The target is an NADPH azoreductase from Pseudomonadota, an enzyme that reductively cleaves azo compounds. Its site combines a helical stretch carrying V63, A64, Q67 and E68, strand residues T5 and R37, and surrounding loops.

Target sequence: MTEITAAMLVGSLRTGSINQRLARAIARYAPDTLRFRWIEMQDMPFYNGDLEVDRPAAVRAFVAAMQEVEAACIVTPEYNRSIPALLKNAIDWGSKPAAENVWRDRVIAMTGASPGGIGTAVGQQHLRQILAIQSATVLPGETYISFKTPDMIAEDGEIADPEVRAFIAGFAARFAALALRMR

The binder is a nanobody, numbered sequentially along its chain, and it starts as: EVQLLESGGGLVQPGGSLRLSCAASGRTSSVRVMGWFRQAPGKGREFVATIYLYSGTAYYGDSVKGRFTISRDNSKNTAYLQMNSLRAEDTAVYYCAASRRPGDGLEDPDHYQYWGQGTQVTVSS

Computed backbone of the complex, before any changes:
């Protein structure tokens, strides 16, 4: 039994999001050693230090869910050459208080999809910087997904092109291997 | 290194109650999950209950659901198993277990890295 339970954190809420499809593909083609729990981020109010003494229920639920998984996979669009406000807010809340920091020493993989050739590369560099201060163990190597056609990944995460499928499966396999190694 | 010390076992009549305690010592900050397994003579270890130490979320084996309650006191690094409505079938050595890893599969003994020496619970008229 070498199964890893990891959070799937998707930075886009909209229906039909290519990053939601990418997240489903990662889960679909993950090795048998890797299982995902989707953890919602949308119900947390904007981070505010005044709220730390009595954290909102949605924040407590988010932190509890993160503490019940071993690793995390972040799949994010690139908004204004950075990460979405939704994701930054979850990172801010998950970092407080320091004793309960959900990012520290956690194995984290990141990826993202865009319609253009950037493949969320610039946003991912900001995310690497953000997670570095949290002392996260981020999967090395960069995975940028360019959605060259609207149907590259189906709504359920199915990928017809075997080269694309192998690329996504390889990302999931490297994530699982790192999480196992860091046990 | 984490060490687990069980207490609270004993002899009790059917329908009675016992409360088991498991105190963790050592590098307890790495412990994420604590639970209880039991072993009757000639049988393998059976999952009883487990609790995530941070959230308090608990899971129970089907044979004890509704009768047993697991809880924890993080300030004492201690997990508790309240056993009510005890039956002869509950007779076993009860082992405390702890894991550094959260996640699914908490019913599997292989999920747990640390084990206590066990405490006997005997339910007999």
């Amino acid at each position: 039994m070498t199964e890893i339970t990891a959070a799937m954190l998707v930075g886009s809420l909209r229906t039909g999001s290519i990053n939601q499809r990418l997240a489903r593909a990662i889960a679909r083609y993950a090795p048998d050693t890797l299982r995902f729990r989707w953890i919602e981020m949308q119900d947390m109010p904007f981070y505010n230090g005044d709220l730390e003494v009595d954290r909102p229920a949605a924040v407590r639920a988010f932190v509890a869910a993160m503490q019940e998984v071993e690793a995390a996979c972040i799949v994010t669009p690139e908004y204004n050459r950075s990460i979405p406000a939704l994701l930054k807010n979850a990172i801010d809340w998950g970092s407080k208080p320091a004793a309960e920091n959900v990012w520290r020493d956690r194995v984290i993989a990141m990826t993202g999809a865009s319609p253009g050739g950037i493949g969320t590369a610039v946003g991912q560099q900001h995310l690497r910087q953000i997670l570095a201060i949290q002392s996260a163990t981020v999967l090395p190597g960069e995975t940028y997904i360019s959605f060259k056609t609207p149907d590259m990944i189906a709504e359920d995460g199915e990928i017809a092109d075997p080269e694309v499928r192998a690329f996504i499966a390889g990302f999931a396999a490297r994530f699982a291997a790192l999480a196992l190694r860091m046990r | 290194e984490v060490q687990l010390l069980e207490s609270g076992g004993g002899l009790v009549q059917p329908g009675g109650s016992l409360r088991l305690s498991c105190a963790a010592s050592g590098r307890t900050s790495s412990v994420r999950v604590m639970g209880w397994f039991r072993q009757a003579p000639g049988k393998g270890r059976e999952f009883v209950a487990t609790i995530y130490l941070y959230s308090g979320t608990a899971y129970y084996g089907d044979s004890v659901k509704g009768r047993f309650t697991i809880s924890r006191d993080n300030s004492k690094n201690t997990a508790y198993l309240q056993m009510n409505s005890l039956r002869a079938e509950d007779t076993a050595v009860y082992y405390c277990a702890a894991s550094r890893r959260p996640g699914d599969g908490l019913e599997d003994p292989d999920h747990y890295q640390y084990w206590g020496q066990g405490t006997q619970v005997t339910v007999s008229s």

CDR2 meets the target's helix, CDR3 reaches toward its strands, and CDR1 contributes a hydrogen bond. All structures and binding outcomes here are predictions, with no measured affinities behind them.

## Round 1: S55 and G103

If we introduce S55->T + G103->N, we see far looser predicted binding. In the starting design, S55 in CDR2 hydrogen-bonds to target E68, and G103 in CDR3 bonds to the same residue backbone to backbone. The variant has no reliable pose. Both replacements add bulk near E68, and either could be responsible.

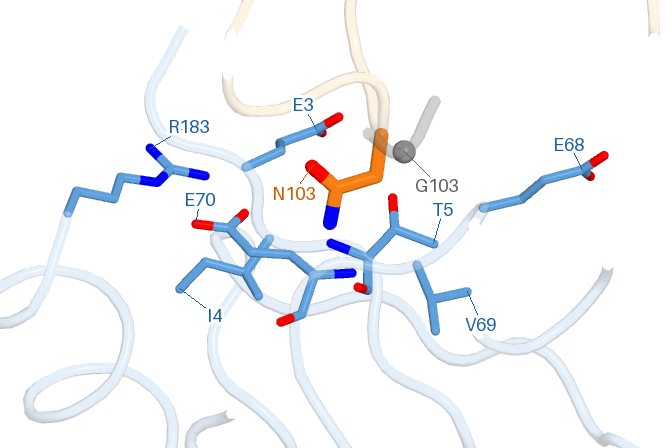
G103->N overlaid on the earlier pose near target E68, V69 and E70, with the old side chain gray, the new one orange and target residues blue. Dashes in these pictures mark polar contacts in a single prediction; only those that persist from model to model count as bonds in the text.

## Round 2: R32 and D104

The takeaway for R32->Y + D104->R is that predicted binding deteriorates sharply. R32 in CDR1 hydrogen-bonds to target Q67, while D104 in CDR3 makes a salt bridge with target R37 and a backbone hydrogen bond to T5. The variant cannot be placed with confidence. Arginine facing arginine is a plausible cause, though not isolated here.

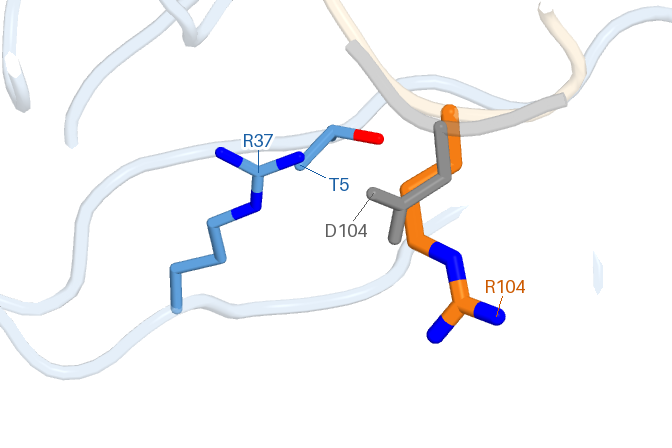
D104->R overlaid on the earlier pose beside target T5 and R37.

## Round 3: R32 and S55

Once R32->E + S55->A is made, the modelled interaction is badly undermined. Alanine lacks the hydroxyl that bonds to target E68, and glutamate reverses the charge beside Q67, close to that same acid. Either may explain why no convincing complex forms.

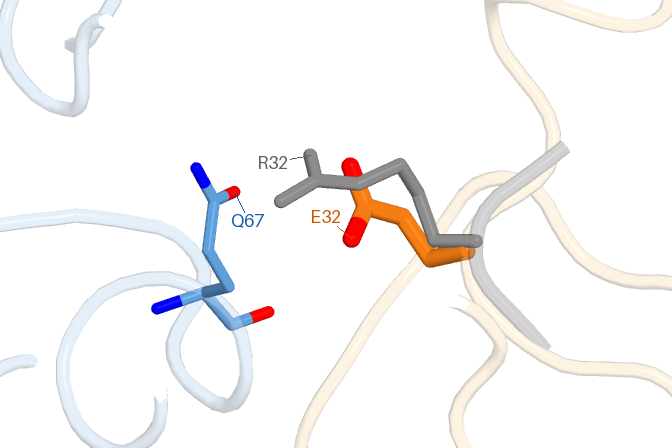
R32->E overlaid on the earlier pose beside target Q67.

## Round 4: S55 and G103

With S55->R + G103->D, we should expect much looser binding. Arginine could in principle pair with target E68, but it needs far more room than serine, and aspartate brings negative charge to a backbone contact with that acid. The pose is too uncertain to separate these effects.

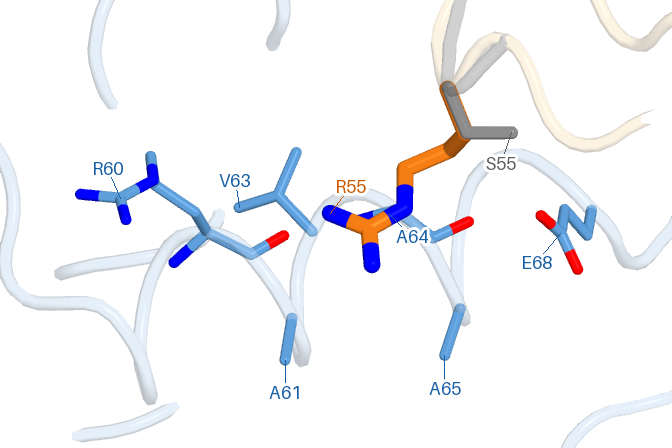
S55->R overlaid on the earlier pose near target R60, A64 and E68.

## Round 5: R32 and R101

For R32->A + R101->E, the prediction is that binding deteriorates greatly. R101 in CDR3 lies against target R183 despite their like charges, so glutamate looks attractive, yet no dependable pose emerges. Target E3 and E70 are nearby and might repel it. Alanine also removes the side chain that bonds to Q67.

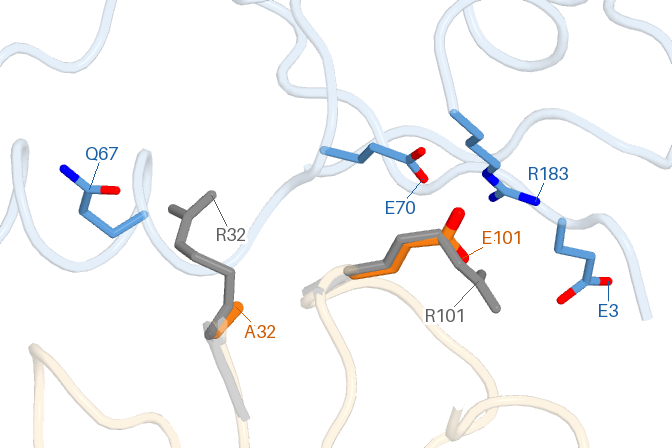
R32->A + R101->E overlaid on the earlier pose with target E3, Q67, E70 and R183.

## Round 6: Y52 and D104

After Y52->R + D104->S, the computed interaction is severely weakened, with no settled binding mode. Y52 in CDR2 hydrogen-bonds to target R37 and rests against E68. The pair puts a positive charge near R37 while removing its salt-bridge partner, probably a poor combination.

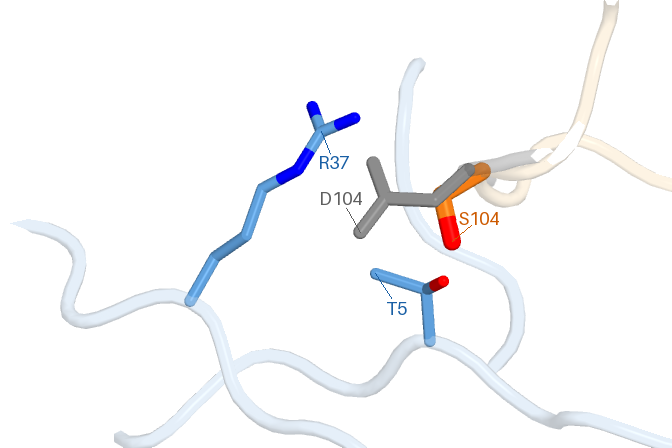
D104->S overlaid on the earlier pose beside target T5 and R37.

## Round 7: D104

If we introduce D104->R alone, predicted binding is far looser. This replacement is enough to leave the nanobody without a credible pose, presumably because attraction to target R37 becomes repulsion. It could account for round 2 without any help from position 32.

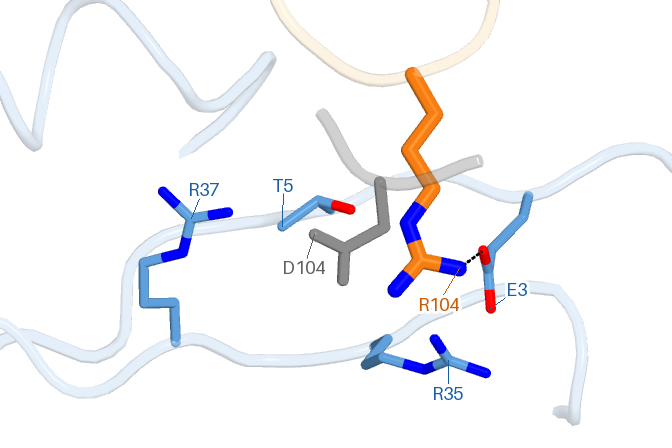
D104->R with target E3, T5, R35 and R37.

## Round 8: R32

The takeaway for R32->K is that predicted binding improves. Lysine keeps the positive charge but only grazes target Q67, giving up arginine's hydrogen bond, while binder H111 gains contact with target M1. That bond is evidently dispensable, although the contacts do not clearly explain the gain. This variant becomes the current lead, and K32 is carried forward.

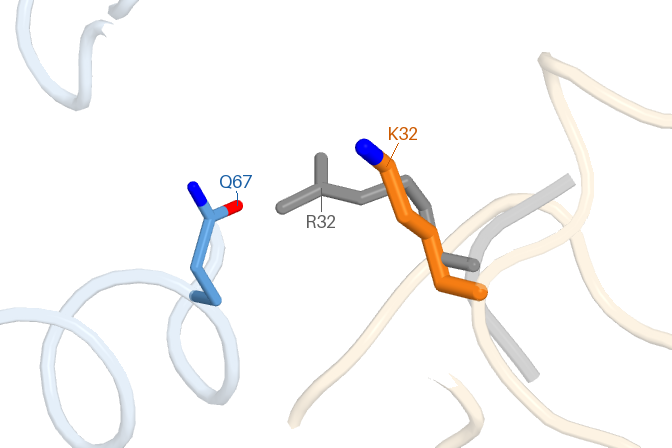
R32->K beside target Q67.

## Round 9: T57 and R101

Once T57->H + R101->E is made, the modelled interaction falls far below the current lead's. T57 in CDR2 hydrogen-bonds to target E68, which a rigid imidazole may struggle to reproduce. As in round 5, a variant with glutamate at 101 has no trustworthy pose, but neither round tests it alone.

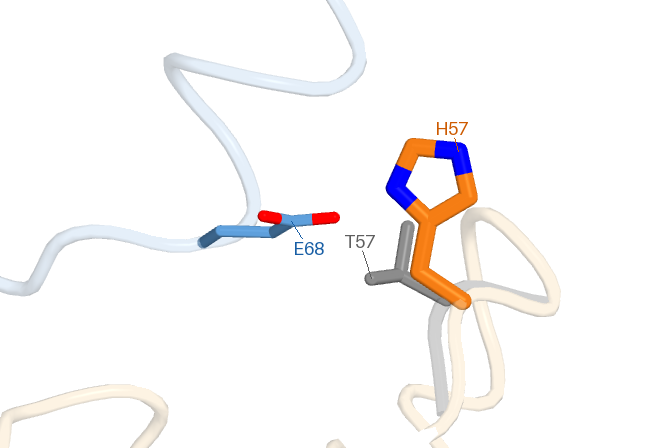
T57->H overlaid on the earlier pose beside target E68.

## Round 10: Y54 and T57

With Y54->H + T57->K, we see much looser predicted binding. Y54 in CDR2 lies against target V63, A64, Q67 and E100, and hydrogen-bonds to target R55 and E100. Histidine keeps only the Q67 and E100 contacts, while K57 forms a salt bridge with E68. The smaller, more polar ring's loss of the hydrophobic patch is the likelier culprit.

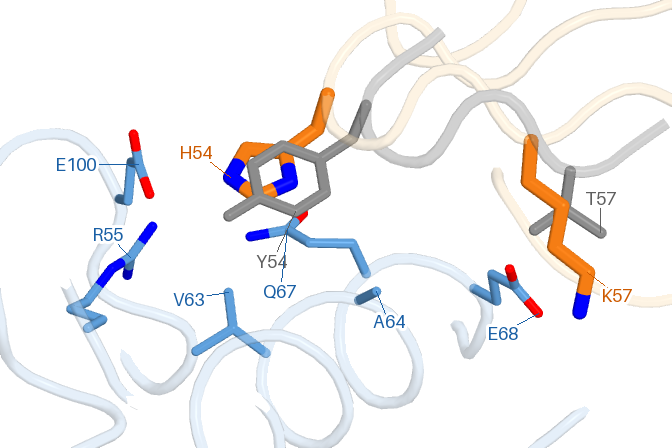
Y54->H + T57->K with target R55, V63, A64, Q67, E68 and E100.

## Round 11: Y52

For Y52->N, computed binding deteriorates sharply. Asparagine still touches target E68, as tyrosine does, and adds a hydrogen bond to the Q67 backbone. Binder S55 also gains contact with A64, and D104 a hydrogen bond to T5. However, Y54 loses target R55, V63 and A64, suggesting that the large ring at 52 helps hold Y54 in place.

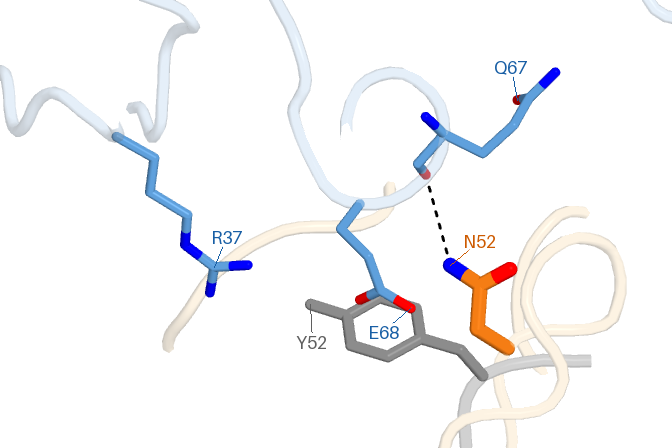
Y52->N with target R37, Q67 and E68.

## Round 12: S55

Once S55->M is made, the predicted interaction is badly undermined and the pose becomes unreliable. Methionine is longer than serine and cannot replace its hydrogen bond to target E68. This position seems to need both small size and a hydroxyl.

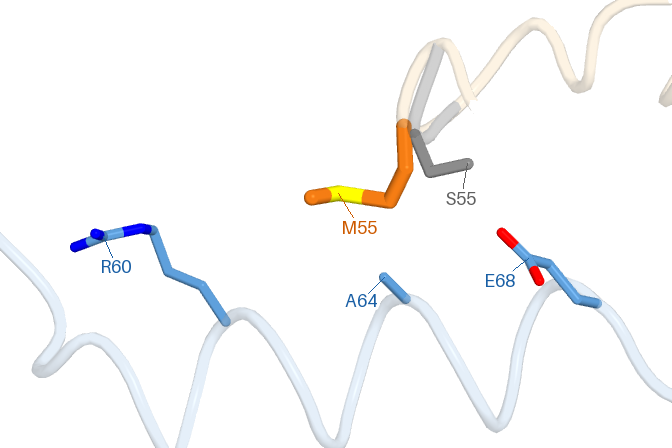
S55->M overlaid on the earlier pose near target R60, A64 and E68.

## Round 13: G103

If we introduce G103->N by itself, we should expect far looser binding, and no clear pose is found. The bond to target E68 uses only backbone atoms, so glycine probably supplies a close approach or a conformation that a side chain hinders. That also fits rounds 1 and 4.

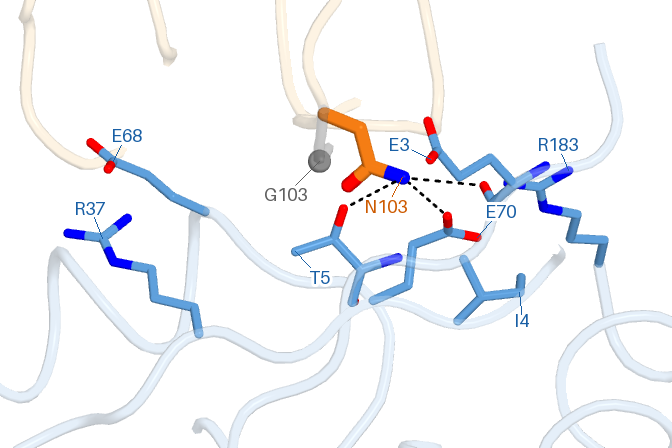
G103->N near target T5, R37, E68 and E70.

## Round 14: Y54

The takeaway for Y54->F is that predicted binding holds roughly steady. Phenylalanine loses the hydrogen bonds to target R55 and E100 but still covers V63, A64, Q67 and E100, and binder Y52 gains a bond to the E68 backbone. Read with round 10, this suggests the ring's packing matters more than its hydroxyl. The current lead keeps tyrosine.

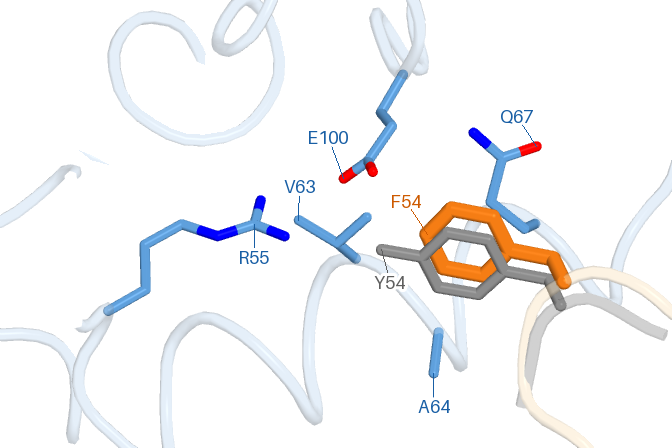
Y54->F with target R55, V63, A64, Q67 and E100.

## Round 15: Y52 and Y54

After Y52->I + Y54->F, the modelled interaction is greatly weakened, with no well-defined pose. Since F54 is tolerated alone, suspicion falls on isoleucine or on the combination. A branched aliphatic side chain probably cannot mimic the flat ring against target E68.

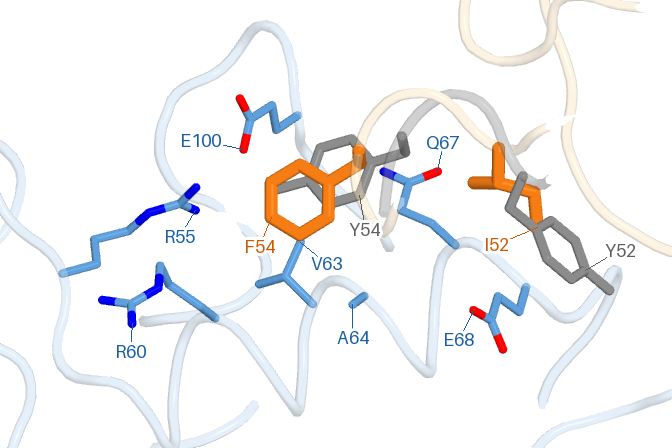
Y52->I + Y54->F with target V63, A64, Q67, E68 and E100.

## Round 16: S55 and D110

With S55->Y + D110->V, predicted binding is much looser, and the nanobody cannot be placed reliably. D110 in CDR3 only brushes target M1, whereas S55 bonds to E68. Tyrosine keeps a hydroxyl but holds it much farther out, making it the stronger suspect.

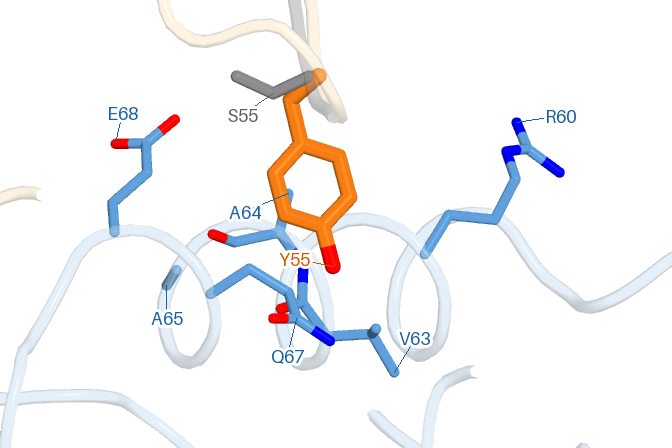
S55->Y overlaid on the earlier pose near target R60, A64 and E68.

## Round 17: T57 and Y112

For T57->R + Y112->F, the prediction is that binding improves. Arginine turns the hydrogen bond with target E68 into a salt bridge, despite approaching positively charged target R37. Binder Y52 recovers its bond to R37, R101 gains contact with E70, and H111 leaves M1. Neither residue at 112 in CDR3 steadily touches the target, so the salt bridge is the likelier explanation, though it is not isolated and lysine's bridge does not rescue round 10. Both replacements are carried forward.

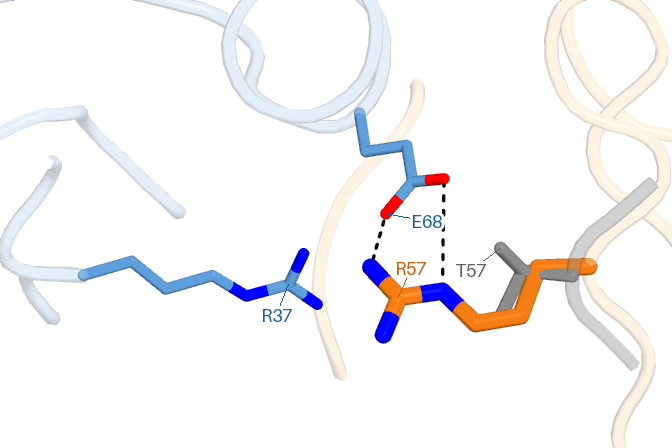
T57->R with target R37 and E68.

## What the target wants

The best design overall is R32->K + T57->R + Y112->F, predicted with a confident interface and better binding than the start: EVQLLESGGGLVQPGGSLRLSCAASGRTSSVKVMGWFRQAPGKGREFVATIYLYSGRAYYGDSVKGRFTISRDNSKNTAYLQMNSLRAEDTAVYYCAASRRPGDGLEDPDHFQYWGQGTQVTVSS

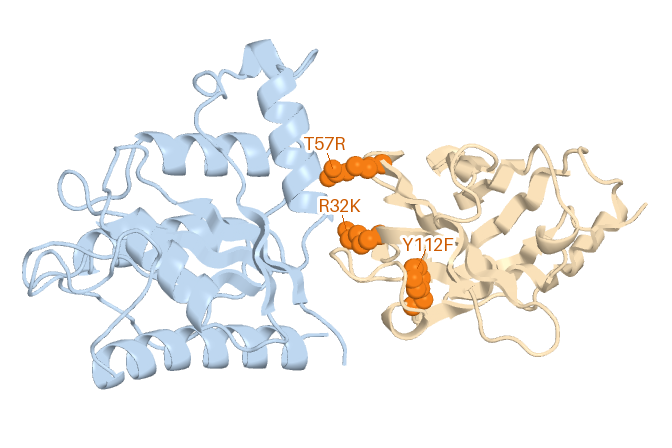
The final complex, with the target pale blue, the binder pale orange and the changed side chains as orange spheres.

The predictions favor a binder organized around target E68, with a small serine at 55, glycine at 103 for the backbone bond, and probably arginine at 57 for a salt bridge. Binder P102 lies against target E68, V69 and E70. Target R37 is best met by an acid at 104 and tyrosine at 52, and the V63 and A64 patch by tyrosine or phenylalanine at 54. At 32, lysine is preferred to arginine.

They argue against added bulk at 55 or 103, a positive charge at 104, and losing the ring at 52. Histidine at 54 and glutamate at 101 also look unfavorable, though both appear only alongside other replacements.